# Side-chain swaps in a minibinder against a Candidatus Shapirobacteria toxin

The target is a toxin from Candidatus Shapirobacteria, or possibly one domain of it.

Target sequence: MKFEPLNFQWDEGNQNKNWQKHQVSKTESEEIFFDNYKIVINDFLHSDKEKRWILFGKTKQKRILYTVFTIRKKIIRIISARDANKKEKKLYEKKARNSKIQK

Starting binder sequence: DNDDDEELAKVNPEDREAFDVRFMLIERFVFANESGKKALKREALRMLKASKSPYARRVLTNFLKLFYGLTDAEVARQAREVQ

Computed backbone of the complex, before any changes:
């Protein structure tokens, strides 16, 4: 899934939440969309009304995040962003390792 | 585990089961080849047939519909028929 050029929606409903709950800045949560090894998959648990997506991605500072987002009129709305837990980090690292096997 | 859902999950262990099922399905799907995706479909149907949790059943149903293109009727029928 390509997101360039990317626009993000920030409002009262989401602009401070991830920092307050998880110490994930807006900048960090946007960076992972540019990670070449990101994993994007439909969040089939929460997609009944509006499609939601899960992104596992790494920030510039090497922090691995679990992020939930929607897309509305080509604009990304980040709903939640937090550190990946142990299982999620292993999933990301395995995928990144497999993608780097080019030889 | 979406933290926005955790306030509701604190009082409902079925939400925790559904989150665990979701992660398992994601992990297996991300790494499955074509044979593995066929096996995962069968396993999701077996889990749906066996599950008594409405939320876990919804997760499994939505997975089958969105990732395998099944209708609600096909999910119900195939879950009954799976070995």
């Amino acid at each position: 899934m390509k997101f360039e050029p990317l626009n993000f929606q920030w409002d009262e409903g989401n602009q401070n939440k991830n920092w307050q709950k998880h110490q994930v800045s807006k900048t960090e949560s946007e960076e992972i969309f540019f990670d070449n090894y990101k994993i994007v998959i439909n969040d089939f648990l929460h997609s009944d009304k509006e499609k939601r997506w899960i992104l596992f991605g790494k920030t510039k500072q090497k922090r691995i995040l679990y992020t939930v987002f929607t897309i509305r009129k080509k604009i990304i709305r980040i709903i939640s962003a937090r550190d990946a837990n142990k299982k999620e980090k292993k999933l990301y690292e395995k995928k990144a390792r497999n993608s780097k096997i080019q030889k | 585990d979406n933290d926005d859902d955790e306030e509701l999950a604190k009082v409902n262990p079925e939400d925790r089961e559904a989150f665990d099922v979701r992660f398992m399905l994601i992990e297996r799907f991300v790494f499955a080849n074509e044979s593995g995706k066929k096996a995962l479909k069968r396993e999701a149907l077996r889990m749906l047939k066996a599950s008594k949790s409405p939320y876990a059943r919804r997760v499994l149903t939505n997975f089958l519909k969105l990732f395998y293109g099944l209708t609600d009727a096909e999910v119900a029928r195939q879950a009954r028929e799976v070995q």

All structures here are computer models, and all effects on binding are predicted from them rather than measured.

## Design 1: D4N and F31S

According to the prediction, the D4N/F31S variant binds far worse than the starting binder, which remains the incumbent, the best design so far. Binder D4, in helix 1, only grazes target K21 and S80, whereas binder F31, in helix 2, rests against target L91, K94 and K95. Losing that ring is a plausible cause, but the variant cannot be placed reliably on the target, and neither swap is tested alone.

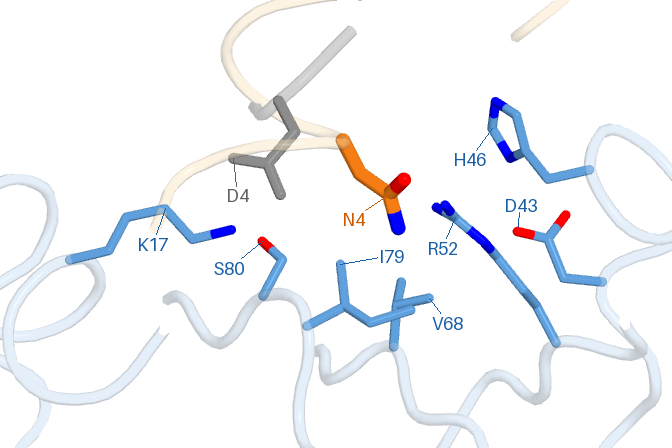
D4N laid onto the incumbent's pose, with the old side chain gray, the new one orange and target residues, including K17, H46 and S80, blue. Throughout, dashed lines are the polar contacts of just the one model drawn; only those that persist from model to model count as bonds in the text.

## Design 2: F31I

Swap in F31I and the binder is predicted to bind much like the incumbent, so F31 stays. Isoleucine keeps the packing against target L91 and K94 but not K95. Elsewhere, binder V30 reaches target I39, and binder N62 loses its hydrogen bond to target D48. An aromatic ring seems unnecessary at position 31.

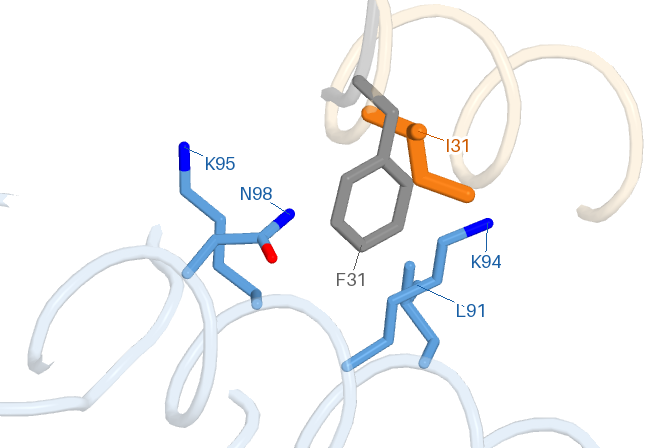
F31I beside target L91, K94, K95 and N98.

## Design 3: L25F

The L25F mutant is classed as affinity-reducing in the prediction and is set aside. Both side chains touch target F44 from helix 2. Binder R58 and L66 gain packing, but binder R22 loses its hydrogen bond to target Y66, and binder Y55 and F67 part from target L45 and I41, respectively. The bulkier ring may disturb the fit of its neighbours.

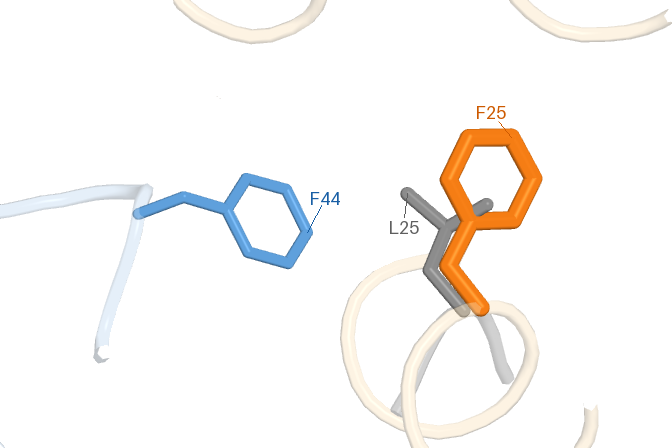
L25F beside target F44.

## Design 4: R22Q

In the presence of R22Q, predicted binding appears essentially unaffected, and the incumbent stands. Binder R22, in helix 2, forms a salt bridge with target D43, hydrogen-bonds to target Y66 and lies against target F44 and L45. Glutamine still touches F44 and hydrogen-bonds to D43 and the backbone of F44 and L45. The binder shifts, pairing its D20 with target K87 while its L25 and I26 leave target F44. Gains and losses seem to cancel.

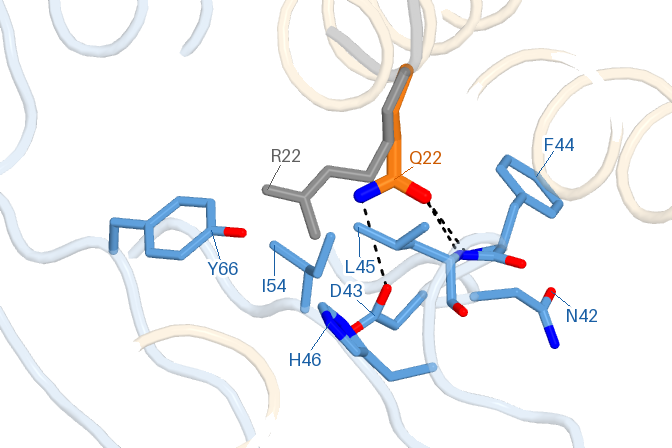
R22Q among target D43, F44, L45 and Y66.

## Design 5: F31E

The prediction has the F31E variant binding far worse than the incumbent, and the swap is dropped. Phenylalanine lies along target L91, K94 and K95; with glutamate, no dependable arrangement emerges. Nearby lysines might seem to invite an acid, but their long stems are hydrocarbon, and a charge placed against those stems and a leucine may shed water at too high a cost.

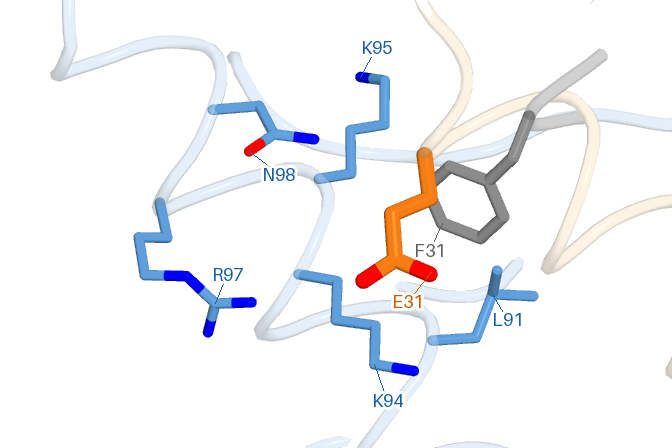
F31E near target L91, K94, K95 and R97.

## Design 6: D3N

With D3N swapped in, the binder is expected to bind about as well as the incumbent, which stays. Binder D3, in the N-terminal loop, merely brushes target S80 and R82, and asparagine makes similarly faint contact with target H46. The charge appears to contribute little in this setting.

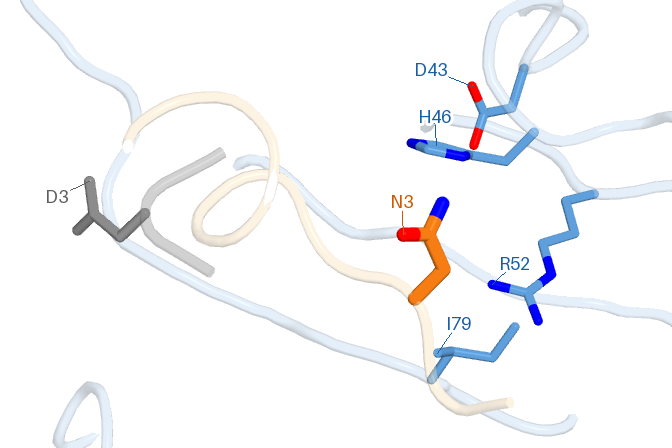
D3N near target D43, H46, R52 and I79, with the old binder laid onto the new pose.

## Design 7: F23S and F67T

For the F23S/F67T mutant, the computed classification is affinity-reducing, and neither swap is kept. Binder F23, in helix 2, sits against target K87, E88 and L91, while binder F67, in helix 4, covers target I41, N42 and F44. Neither small polar replacement holds a lasting contact, although binder V30 picks up target I39. Lost packing probably explains the decline, but each swap's share is unknown.

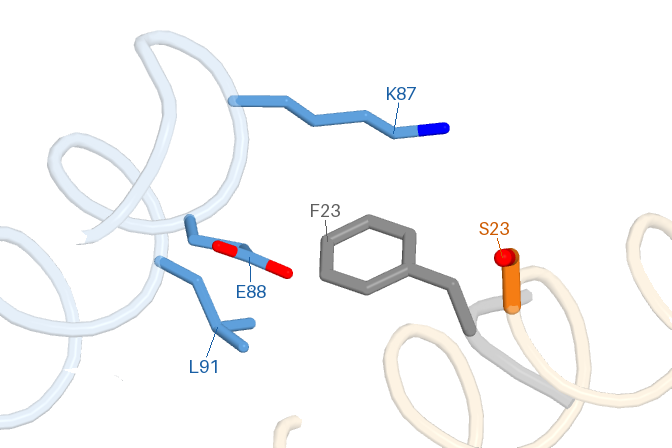
F23S facing target K87, E88 and L91.

## Design 8: F23H

With F23H present, modelled binding appears greatly diminished, so F23 stays. The variant has no trustworthy pose to compare with phenylalanine's contacts at target K87, E88 and L91. Histidine is also a flat ring, but a smaller and more polar one, which suggests that this patch prefers a broad nonpolar face.

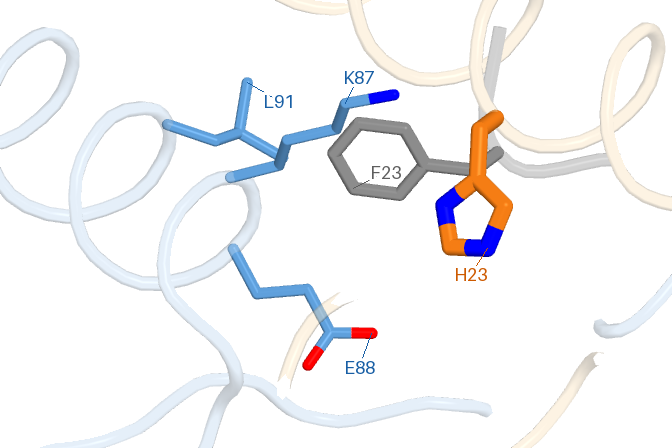
F23H facing target K87, E88 and L91.

## Design 9: N2D and R22Q

According to the prediction, the N2D/R22Q variant binds much as the incumbent does, and it is not adopted. In the binder's N-terminal loop, N2 skims target R82, while aspartate finds no regular partner. Binder Q22 again replaces arginine's salt bridge with hydrogen bonds to the backbone of target F44 and L45. The shifted pose pairs binder D20 with target K87 but costs packing by binder F19, L25 and I26, apparently another even trade.

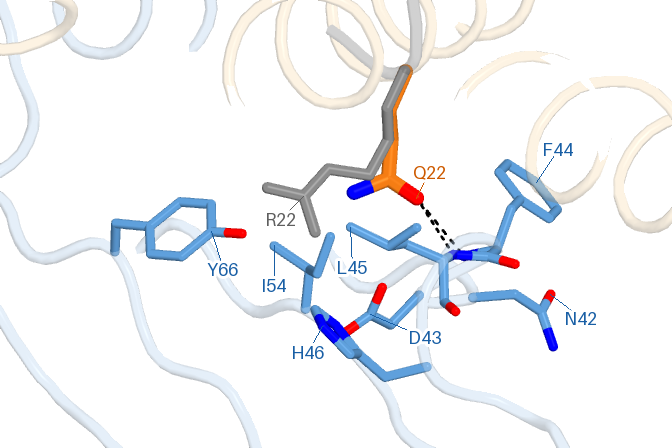
R22Q beside target D43, F44, L45 and H46.

## Design 10: D1E and D15L

Swap in D1E and D15L and the result is a stronger predicted binder, which becomes the incumbent. Binder D1 hardly reaches target R82, whereas glutamate, longer by a methylene group, forms salt bridges with target R72 and R77 and leans on R77. Binder position 15, in helix 2, has no persistent target contact before or after. Binder R22 loses its bond to target Y66, and binder Y55 its contact with target L45. The new charge pairs are an attractive explanation for the gain, but no design separates the two swaps.

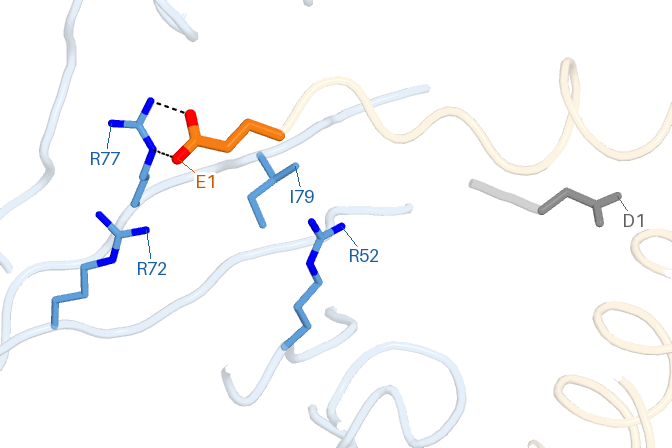
D1E near target R52, R72, R77 and I79, with the old binder laid onto the new pose.

## Design 11: F19M and R22I

The F19M/R22I mutant is predicted to be affinity-reducing relative to the new incumbent and is discarded. In helix 2, binder F19 rests on target L45, a contact that methionine does not sustain. Isoleucine at position 22 gives up the salt bridge to target D43 and only grazes target D43, L45 and I54. Unlike arginine or glutamine, its side chain cannot hydrogen-bond to this loop, which may matter, though either swap could be responsible.

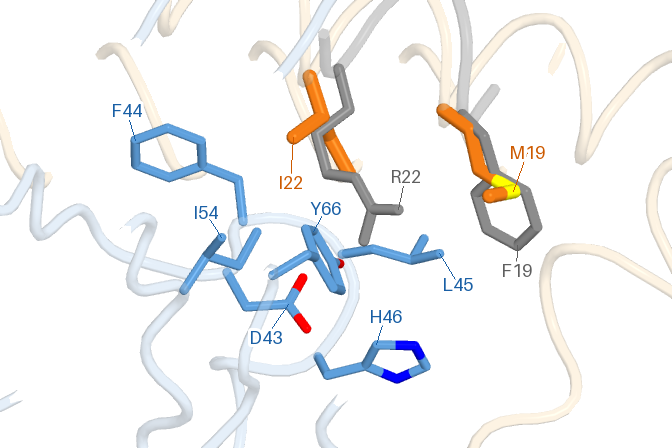
R22I and F19M around target D43, F44, L45 and I54.

## Design 12: F23Y and I26A

In the presence of F23Y and I26A, computed binding appears sharply diminished, and the incumbent stays. Tyrosine adds a hydroxyl to the ring that meets target K87, E88 and L91. Alanine removes most of the helix 2 side chain that meets target I41 and F44. Added polarity, a cavity or both could be at fault; the modelled complex is too uncertain to tell.

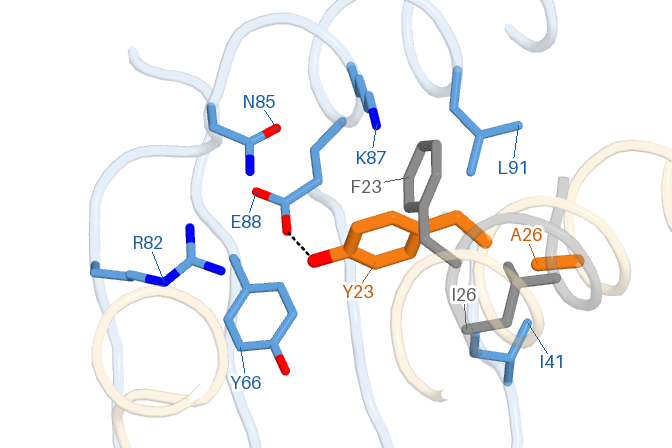
F23Y and I26A near target I41, K87, E88 and L91.

## Design 13: F31N

By the prediction, the F31N variant binds about as well as the incumbent, which keeps its place. Binder F31 now lies against target K94 and K95, and asparagine retains only K94. Position 31 therefore seems able to accept a neutral polar group, at least alongside E1 and L15, so hydrophobicity alone does not explain its preferences.

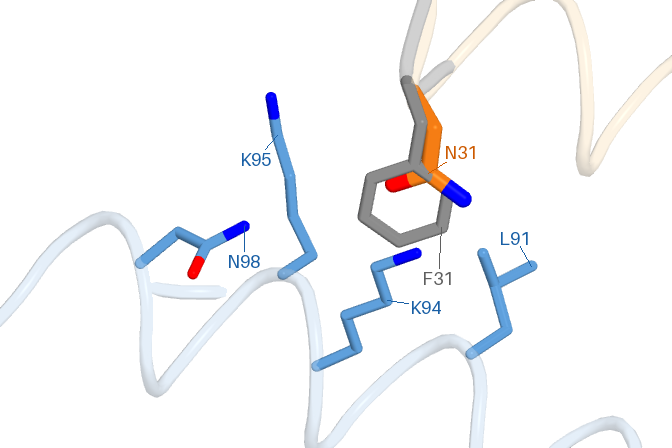
F31N beside target L91, K94, K95 and N98.

## Design 14: R22Q

Swap R22Q into the incumbent carrying E1 and L15, and the binder ends up stronger in the prediction. The swap is carried forward. Glutamine once more exchanges the salt bridge with target D43 for hydrogen bonds to the backbone of target F44 and L45, which suit an amide that can both donate and accept. Binder L66 gains target N42, while binder L25 and I26 leave target F44.

These changes resemble those in designs 4 and 9, so the contacts do not explain the different outcome. A swap's value can depend on the sequence around it.

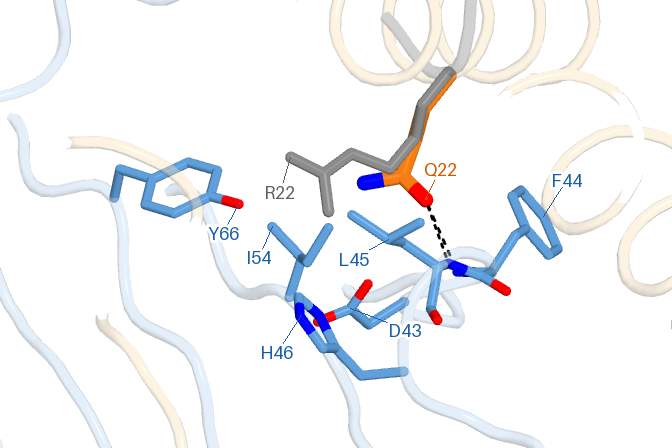
R22Q among target D43, F44, L45 and Y66.

## Design 15: D3L and F63Y

The D3L/F63Y mutant receives a predicted classification of affinity-neutral and is not kept. In this incumbent, binder D3 forms salt bridges with target K17 and K21, whereas leucine only brushes K21. At binder position 63, in helix 4, either ring lies against target F44. Exposed salt bridges often contribute little, which may apply here, although the swaps could also offset each other.

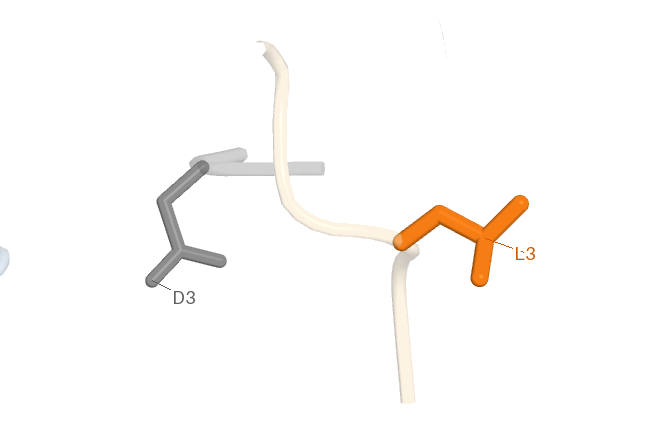
D3L with the old binder laid onto the new pose and no target residue close enough to draw.

## Design 16: F23I and F63Q

With F23I and F63Q present, predicted binding appears severely diminished, and both are dropped. The swaps remove the ring that meets target K87, E88 and L91 and another that meets target F44. No reliable placement is found for the variant. Weakening both patches at once is a reasonable explanation, but the individual effects are unresolved.

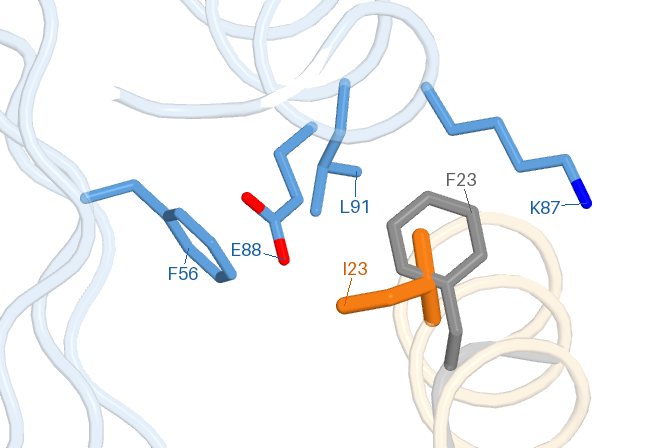
F23I near target F56, K87, E88 and L91.

## Design 17: F67Q

According to the prediction, the F67Q variant binds better than the incumbent and replaces it. Binder F67 touches target I41, N42 and F44, while glutamine keeps only F44 and makes no new hydrogen bond to the target. The contacts do not account for the gain. A long, flexible polar side chain may simply sit more comfortably here.

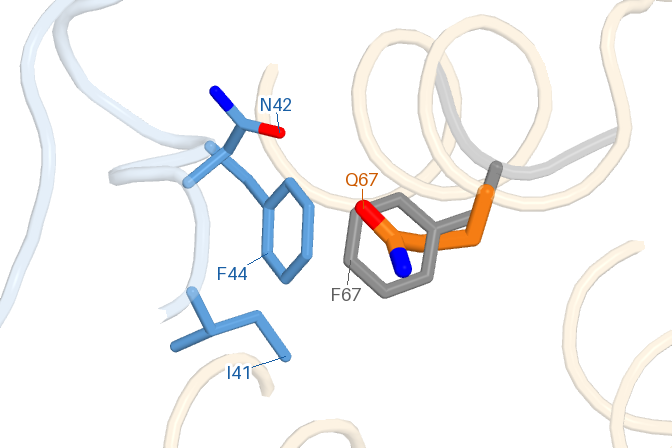
F67Q beside target I41, N42 and F44.

## D1E, D15L, R22Q and F67Q together

The best design of the series carries these four swaps. It is predicted to bind far better than the starting binder, and its interface is modelled with confidence.

Final binder sequence: ENDDDEELAKVNPELREAFDVQFMLIERFVFANESGKKALKREALRMLKASKSPYARRVLTNFLKLQYGLTDAEVARQAREVQ

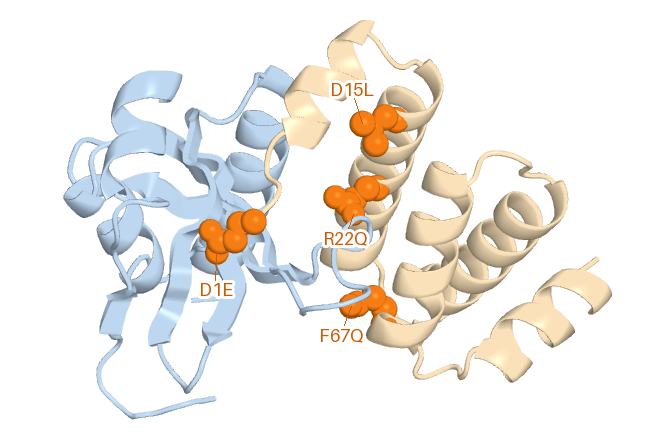
The whole final complex, with the target pale blue, the binder pale orange and side chains that differ from the start as orange spheres.

## What this target wants from a binder

The predictions favor largely nonpolar cover for target F44 and L45, supplied by binder F19, Y55, V59, F63 and L66. They also favor hydrogen bonds to that loop's backbone, supplied by binder Q22 and N62, although glutamine outperforms arginine only in the design carrying E1 and L15. Glutamine is preferred to phenylalanine at binder position 67. Binder Y55, V59, N62 and L66 are never varied, so their roles rest on modelled contacts alone.

Along the target helix from K87 to K95, the predictions favor phenylalanine at binder position 23. Every design that replaces it fares worse, though only histidine is tested alone. Position 31 is more permissive, accepting phenylalanine, isoleucine or asparagine. At the binder's N-terminus, a glutamate reaching target R72 and R77 is favored in combination with L15.

The predictions advise against glutamate at binder position 31, histidine at 23 and phenylalanine at 25. They also disfavor designs containing F31S, I26A, R22I or F63Q, although each of these is seen only alongside another swap.